# Nanobody swaps against an Aliagarivorans adenylyltransferase

The target was nicotinate-nucleotide adenylyltransferase from Aliagarivorans.

Target sequence: MQLIFGGSFDPIHQGHIQSALALLAHLNASSVSFIPNALSPLKQRQSLSPESRRALLELSLAPYPALSLDWREVQRGGSSYTVDTLRQLRREQPQQSLVFVMGQDSFNQLRRWREWQQLTDYAHLLVMARPGYQPDYPEPLAQWLAPRKVEQADSLRDSEAGKVYFCQLPPYPVSSTELREACAAGNWQWASDYLSAEVVNYIQQQGLYQGSA

Starting nanobody, numbered sequentially along the chain: EVQLQASGGGLVQAGGSLRLSCAASGRDFSIYNMAWFRQAPGKEREFVTAILAYDGSTSYTDSVKGRFTISRDNAKNTVYLEMNSLKPEDTAVYYCATGYYFFGSPSRWPKFVDYWGQGTQVTVSS

Predicted complex (target, then binder):
Amino acid sequence: MQLIFGGSFDPIHQGHIQSALALLAHLNASSVSFIPNALSPLKQRQSLSPESRRALLELSLAPYPALSLDWREVQRGGSSYTVDTLRQLRREQPQQSLVFVMGQDSFNQLRRWREWQQLTDYAHLLVMARPGYQPDYPEPLAQWLAPRKVEQADSLRDSEAGKVYFCQLPPYPVSSTELREACAAGNWQWASDYLSAEVVNYIQQQGLYQGSA
Amino acid sequence: EVQLQASGGGLVQAGGSLRLSCAASGRDFSIYNMAWFRQAPGKEREFVTAILAYDGSTSYTDSVKGRFTISRDNAKNTVYLEMNSLKPEDTAVYYCATGYYFFGSPSRWPKFVDYWGQGTQVTVSS
């Protein structure tokens, strides 16, 4: 079983890393692939260079052998669609149990994703659910979800794809936006609560996130 | 709701042994790190030991290394502290703690504790 974490990771922080580690333990999974998206042209002008993005990810993941970086969405260029990534991973690993990890807010907007109904053809979905949050999903999401939803993590081991599992996790104590703001303000003592010394040193040495929003 | 109930404290002579336990209830704690802290009279609460959820790795403060052993039983939602070769300096209230996000040095971990137990008194007589 392999977990897939998508996102901007701008920057990656201990909220991402600790959730990945917790899910490895909870699911008894083998590894996590972090797959950063290609940023839109507007975000690229307001964001780090690809070289700096990659360096921060490599520094952040280096202490954790079960966590790896997969740069394919950035290398692929153009618009980054999760369905294309999952289809590619499935082709490379025909029999592997793949679990795509996503946040609750992203799942609430799943219908906006390209080919969203076909995501489970290629992987399981794991939703990092808020404790006590149980919305009524609108159609057609509710109808699509009902036959795919499982109540136990062990159900994800029975097949390579097709299930949706809601995992209740404690909320992140920090966001990437808060960390970018802290770096811009020079609040390094606060930032070091959520970023390693190596990452903070790299941000400082390269002058990253100065004047960003 | 989540509750942590520590037990197994008491009075013991120097060189003696105690076993503390902390029973957790209210949810599955397999994704939570578990730790013991202690507070001696007139002193700040200090880190003693932890066991991490991901790989079961353990860490110990230097003053207890080789004498104390932390373990956990996920089926019972319980963490244990085996205390051997006890010294008068070990006299304190021992608190079990759980947290989802333990990062960096143990001096930062109290910031990331989600739930604290009530504590159990350990008294080591000379």

All structures and outcomes here were predicted by computer, and none was measured.

## CDR3 and the neighbouring loops

Y100R, in the binder's CDR3, ranked worse than the starting design. It replaced an aromatic ring with a long, positively charged side chain. Neither design could be placed reliably on the target, so no contact explained the drop.

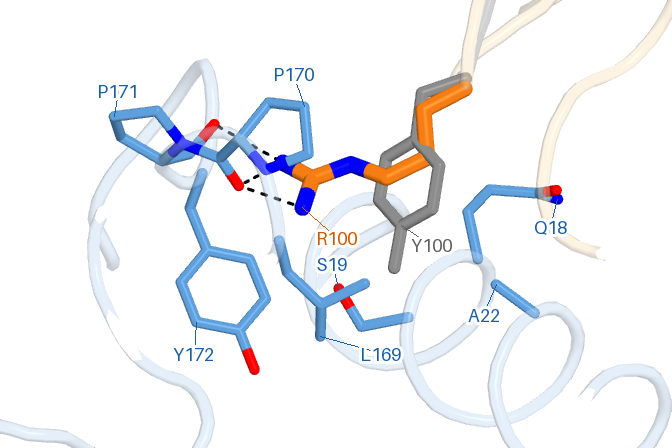
Y100R with target Q18, S19, A22 and L169 to Y172, showing the old side chain in gray, the new one in orange and target residues in blue. Here and below, any dashes link polar atoms that lie close in one sampled model; the text goes by what most predictions agree on, which may be fewer bonds.

R108Y, further along CDR3, was expected to hurt. This was the opposite exchange, a charge for a ring, and the binder's position remained too uncertain to interpret.

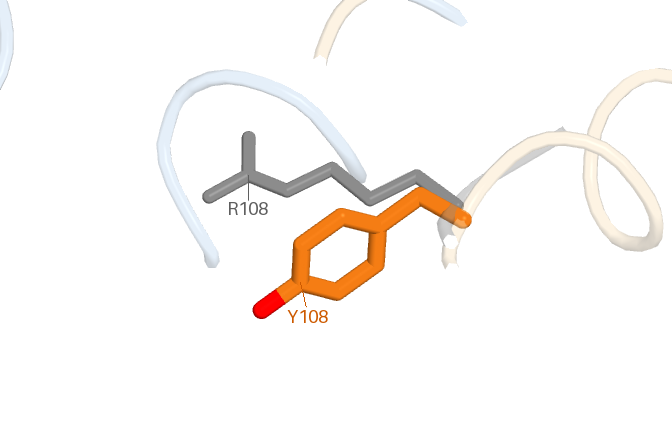
R108Y, with the old binder laid onto the new pose and no target residue near enough to draw.

The CDR3 mutant K111T ranked about level with the start and was not kept. The short, neutral threonine found no consistent partner on the target, and the lysine's role in the starting design was unknown.

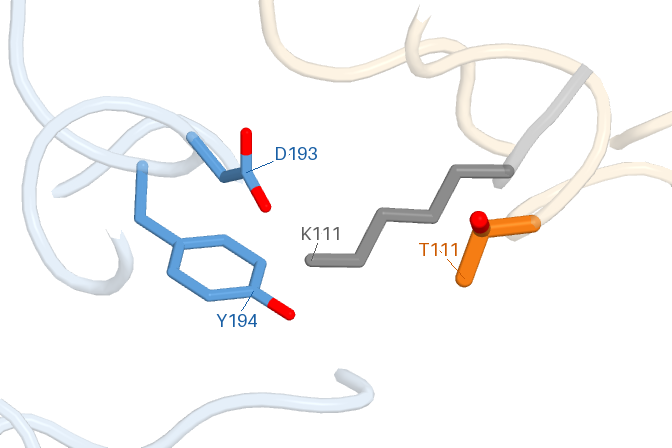
K111T with target D193 and Y194.

Swapping a CDR3 ring for a positive charge, F103K, gave a worse ranking. Losing hydrophobic surface may have mattered, but there was no dependable structure to show it.

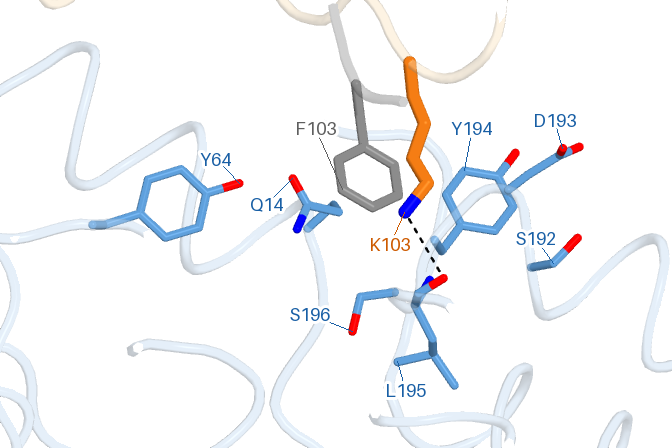
F103K with target Q14, Y64 and S192 to S196.

R108E reversed a CDR3 charge and ranked worse. Arginine had now outperformed both an aromatic and an acidic replacement, although the unsettled poses could not say why.

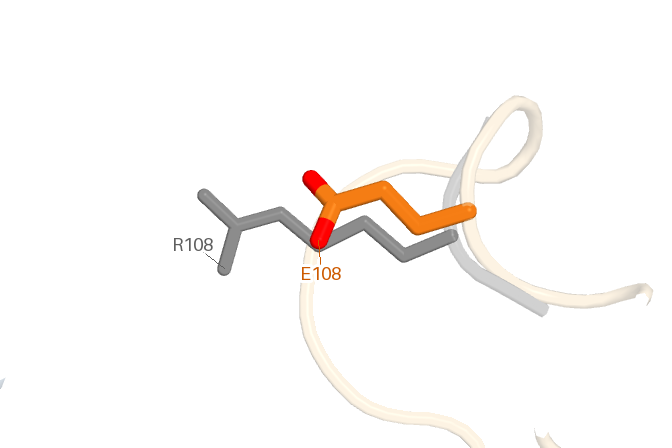
R108E, with the old binder superimposed on the new pose and no target residue within drawing range.

F103Q was also expected to hurt, again without a reliable placement. Glutamine is polar but neutral, so this result and F103K together suggested that the cost lay in losing the ring, beyond any effect of charge.

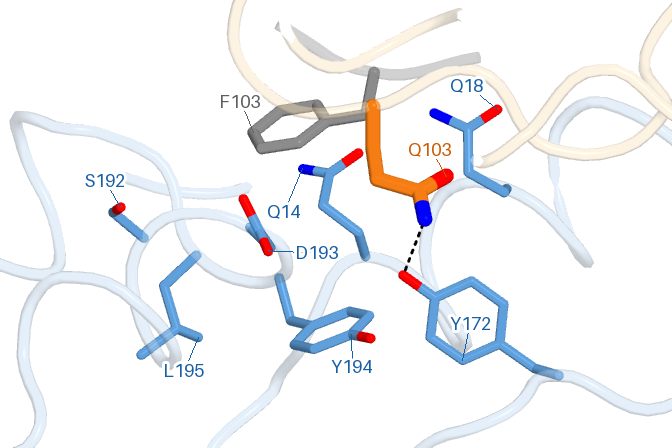
F103Q with target Q14, Q18, Y172 and S192 to L195.

I31V+Y54R ranked worse, leaving the start as the best design so far. It trimmed a hydrophobic side chain in CDR1 and put a charge in place of a CDR2 ring. The docking stayed ambiguous, and neither swap could be blamed alone.

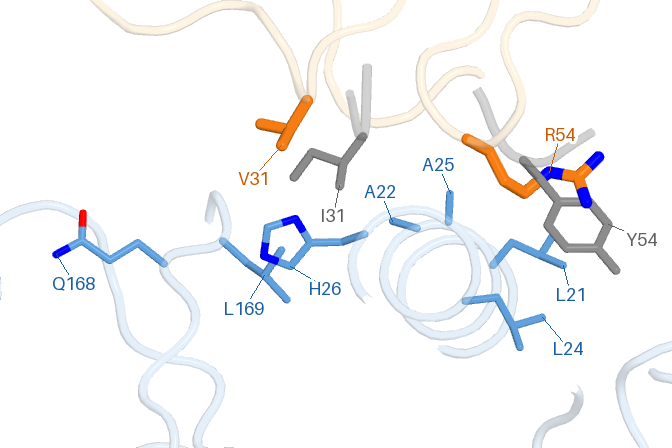
I31V+Y54R with target L21, A22, L24 to H26, Q168 and L169.

## The CDR3 aromatics and R108

Y100F ranked far better and became the best design so far. With only a hydroxyl removed, the binder took up a well-defined pose in which F100 lay against target S19 and A22, on a helix, and L169 and P170, on a loop. That patch is mostly nonpolar. It plausibly suited a plain ring better than a tyrosine hydroxyl or an arginine charge, both of which are costly to bury without a partner.

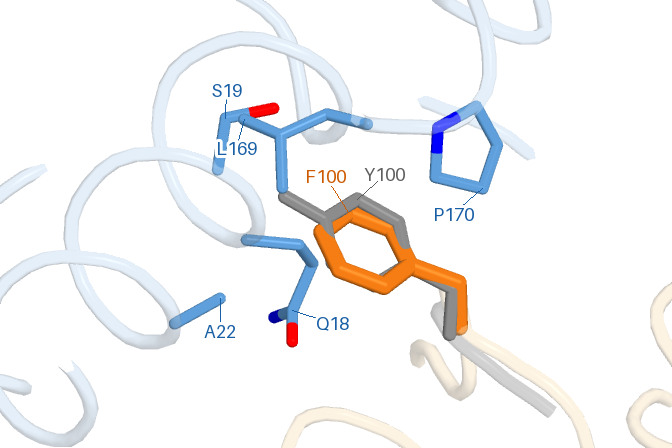
Y100F with target Q18, S19, A22, L169 and P170.

Added to that design, R108N+F112L was expected to hurt and was dropped. Binder R108 had hydrogen-bonded to the backbone of target S192, while F112 had rested on target D193 and Y194. The smaller replacements only grazed this stretch. Binder Y101 also gained a hydrogen bond to the target Y172 backbone and lost contact with P173. Reduced reach was a likely cause, though the effects of the two swaps could not be separated.

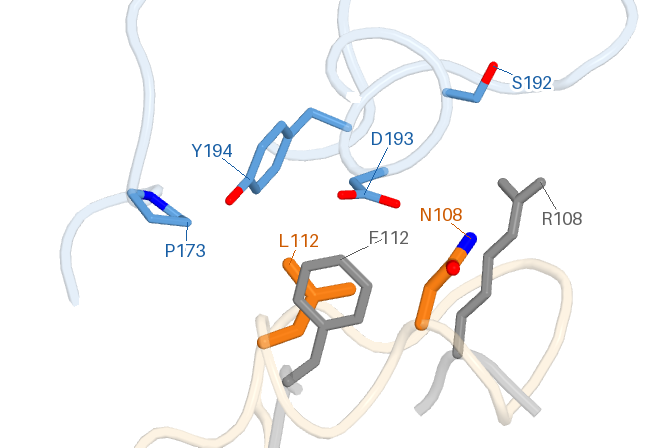
R108N+F112L with target P173, S192, D193 and Y194.

The CDR3 swap Y101L ranked worse than the best design so far. The tyrosine had spanned target G15 and Q18 and the P171 to P173 loop, hydrogen-bonding to the backbone at P170 and P171. Leucine, whose side chain cannot form hydrogen bonds, met target Q14, Q18 and Y194 instead. Binder I31 picked up target A22, but F100 lost target L169. Giving up the hold on the proline-rich loop probably accounted for the drop.

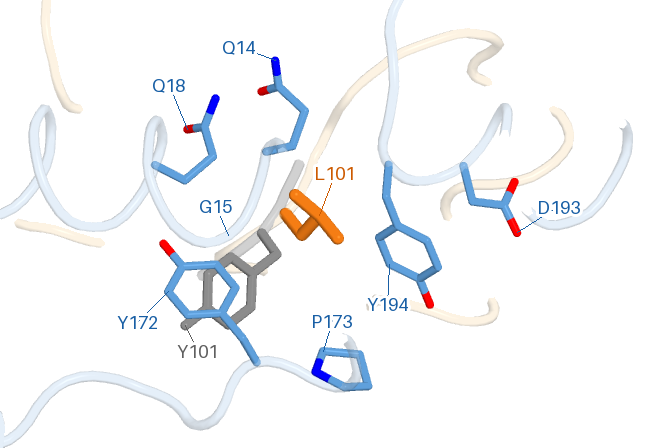
Y101L with target Q14, G15, Q18, Y172, P173 and Y194.

## CDR1 and CDR3 along the target's helices and loops

Y32P, in CDR1, ranked better and was carried forward with Y100F. The tyrosine had leaned on target P170, whereas the proline made no lasting contact, so any benefit was probably indirect. Binder S30, Y54 and F112 gained contacts with target H26, A66 and Y172, respectively, while binder I31, F100 and Y101 lost their packing against target H26, S19 and G15. Proline restricts the backbone and may have favored a useful CDR1 shape, but these mixed changes did not settle the reason.

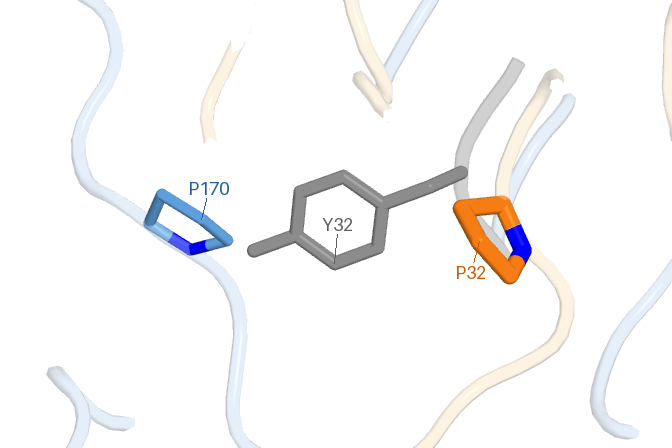
Y32P with target P170.

Y101L, repeated on the design carrying P32, ranked far worse. The tyrosine's contacts with target P170 and Y172 disappeared, along with its hydrogen bond to the P170 backbone, and leucine sat against target Q14, Q18 and P173. Binder F112 also traded target Y172 for D193. In both backgrounds, hydrophobic bulk alone seemed a poor substitute for a ring that could also hydrogen-bond.

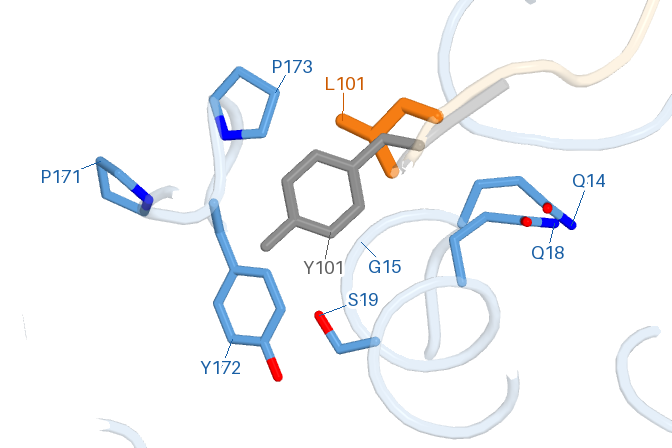
Y101L with target Q14, G15, Q18, S19 and P171 to P173.

The CDR1 swap I31F left the ranking essentially unchanged and was not adopted. Isoleucine had only brushed target A25 and H26, while the larger ring settled against A22, H26 and L169. Binder F100 lost its own contact with target A22, however, so the new packing may simply have offset the old.

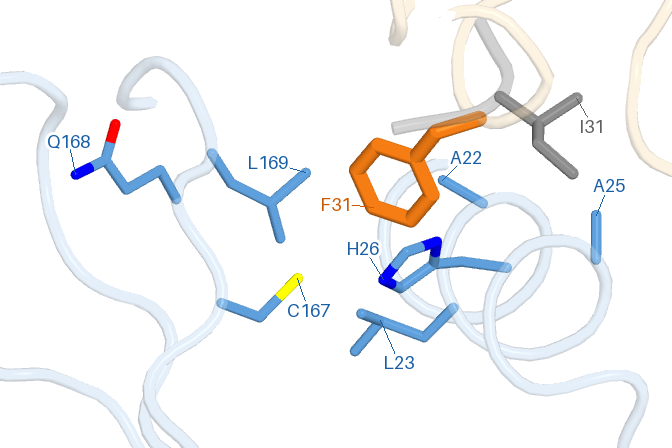
I31F with target A22, L23, A25, H26 and C167 to L169.

K111N, in CDR3, was expected to hurt badly. The lysine had formed a salt bridge with target D193, and the shorter, uncharged asparagine kept no regular contact. Binder Y54 also lost target A66, and binder F103 left target L195 and S196 for Q18. The charge pair appeared important in this pose. K111T may have made little difference earlier because the starting design had no settled pose for a salt bridge to support.

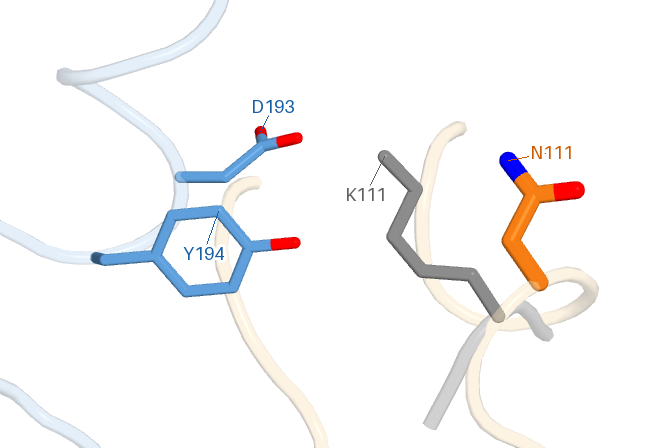
K111N with target D193 and Y194.

## The surface around target A22 and P170

S30W+F100T, pairing a CDR1 swap with a CDR3 swap, ranked better and became the best design so far. Serine had touched target H26 alone, whereas tryptophan covered A22, H26 and L169. Threonine only skimmed target Q18 and the A22, L169 and P170 patch that F100 had occupied. Binder Y101 added contacts with target G15 and P171 and a hydrogen bond to the Y172 backbone. Against those gains, binder F103 lost target L195 and S196, and R108 lost a salt bridge to target D193.

One reading was that CDR1 took over the nonpolar patch while the smaller residue at 100 let Y101 fit more closely. Neither swap was tried alone, so the credit belonged to the pair.

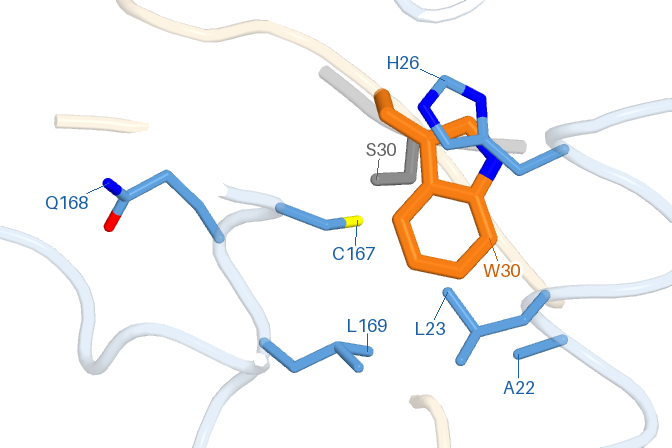
S30W with target A22, L23, H26 and C167 to L169.

P32Y+T100F restored two earlier rings and ranked far worse. Binder Y32 made only glancing contact with target P170, while F100 pressed against target Q18, S19, A22 and P170. Binder Y101 lost its packing and backbone hydrogen bond at target Y172, gaining a bond to the P171 backbone and contact with P173. Binder Y54 lost target A66, and F103 regained target L195. F100 may have crowded a patch that W30 already covered, or CDR1 may have needed its proline; this mutant could not distinguish the two.

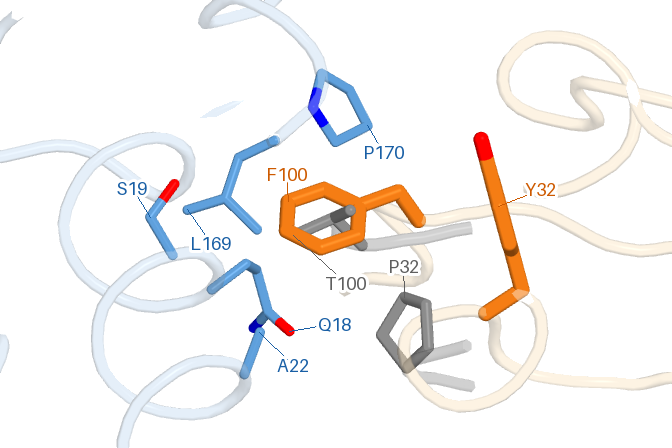
P32Y+T100F with target Q18, S19, A22, L169 and P170.

With Y101N, the ranking was far worse than for the best design so far. Tyrosine had linked target G15 and Q18 to the P170 to Y172 loop, hydrogen-bonding to the backbone at P170 and Y172. Asparagine scarcely reached target Q14, Q18, D193 and Y194, and the binder shifted. Binder F112 lost target Y172, and new contacts from Y54 to the target A66 backbone and from F103 to target D193 and L195 did not compensate. Taken with the leucine mutants, this suggested that position 101 needed tyrosine's combination of reach, flat surface and hydrogen bonding.

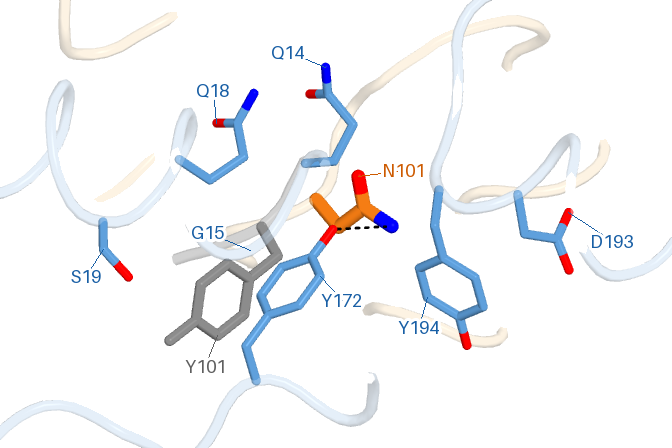
Y101N with target Q14, G15, Q18, Y172, D193 and Y194.

R27N, in CDR1, was expected neither to help nor to hurt, and was not kept. Arginine had lightly touched target Q134, and asparagine had no stable partner. Binder Y54 exchanged target L24 and A66 for Y64. Position 27 appeared to lie at the rim, where its charge contributed little.

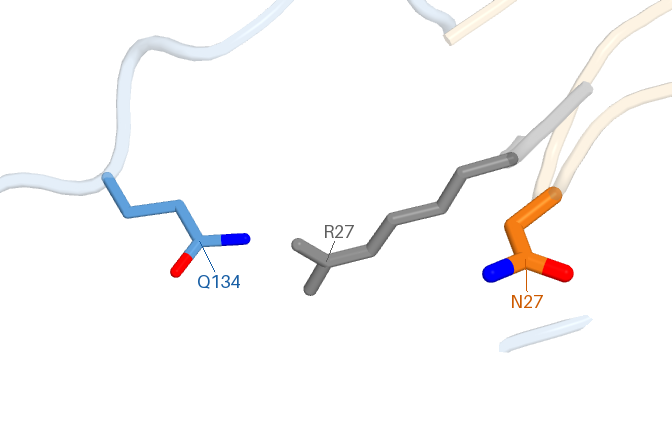
R27N with target Q134.

## The whole interface

The best design overall carried S30W+Y32P+Y100T, with position 100 having passed through phenylalanine. It ranked far better than the start, and its interface was predicted with confidence.

Final sequence: EVQLQASGGGLVQAGGSLRLSCAASGRDFWIPNMAWFRQAPGKEREFVTAILAYDGSTSYTDSVKGRFTISRDNAKNTVYLEMNSLKPEDTAVYYCATGTYFFGSPSRWPKFVDYWGQGTQVTVSS

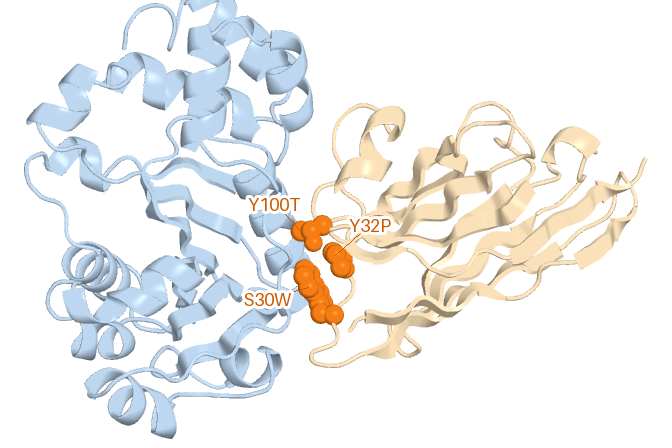
The final complex, with the target in pale blue, the binder in pale orange and the side chains that differ from the start as orange spheres.

The predictions favored a binder that laid aromatic side chains across the target's Q14 to H26 helical stretch and its L169 to P173 loop. The best-supported requirement was tyrosine at binder position 101, bridging the two and hydrogen-bonding to the loop backbone. The nonpolar patch at target A22 and L169 favored a large ring, supplied first by F100 and then by W30 paired with a small T100. Proline was preferred to tyrosine at position 32, despite having no steady contact of its own.

Around target S192 to Y194, the predictions favored long, positive side chains: K111 for the salt bridge to D193, and R108 for the hydrogen bond to the S192 backbone. Binder F103 and F112 supplied rings against target Y194. Binder Y54 covered target L21, L24 and A66, and binder D114 met target P170, although Y54 and F112 were changed only in double mutants and D114 was never varied.

The swaps to avoid, by these predictions, were leucine or asparagine at 101, polar side chains at 103, arginine at 100, replacement of R108, and removal of the K111 charge once it was paired. Extra rings near the patch at target A22 and P170 brought no predicted gain once it was covered.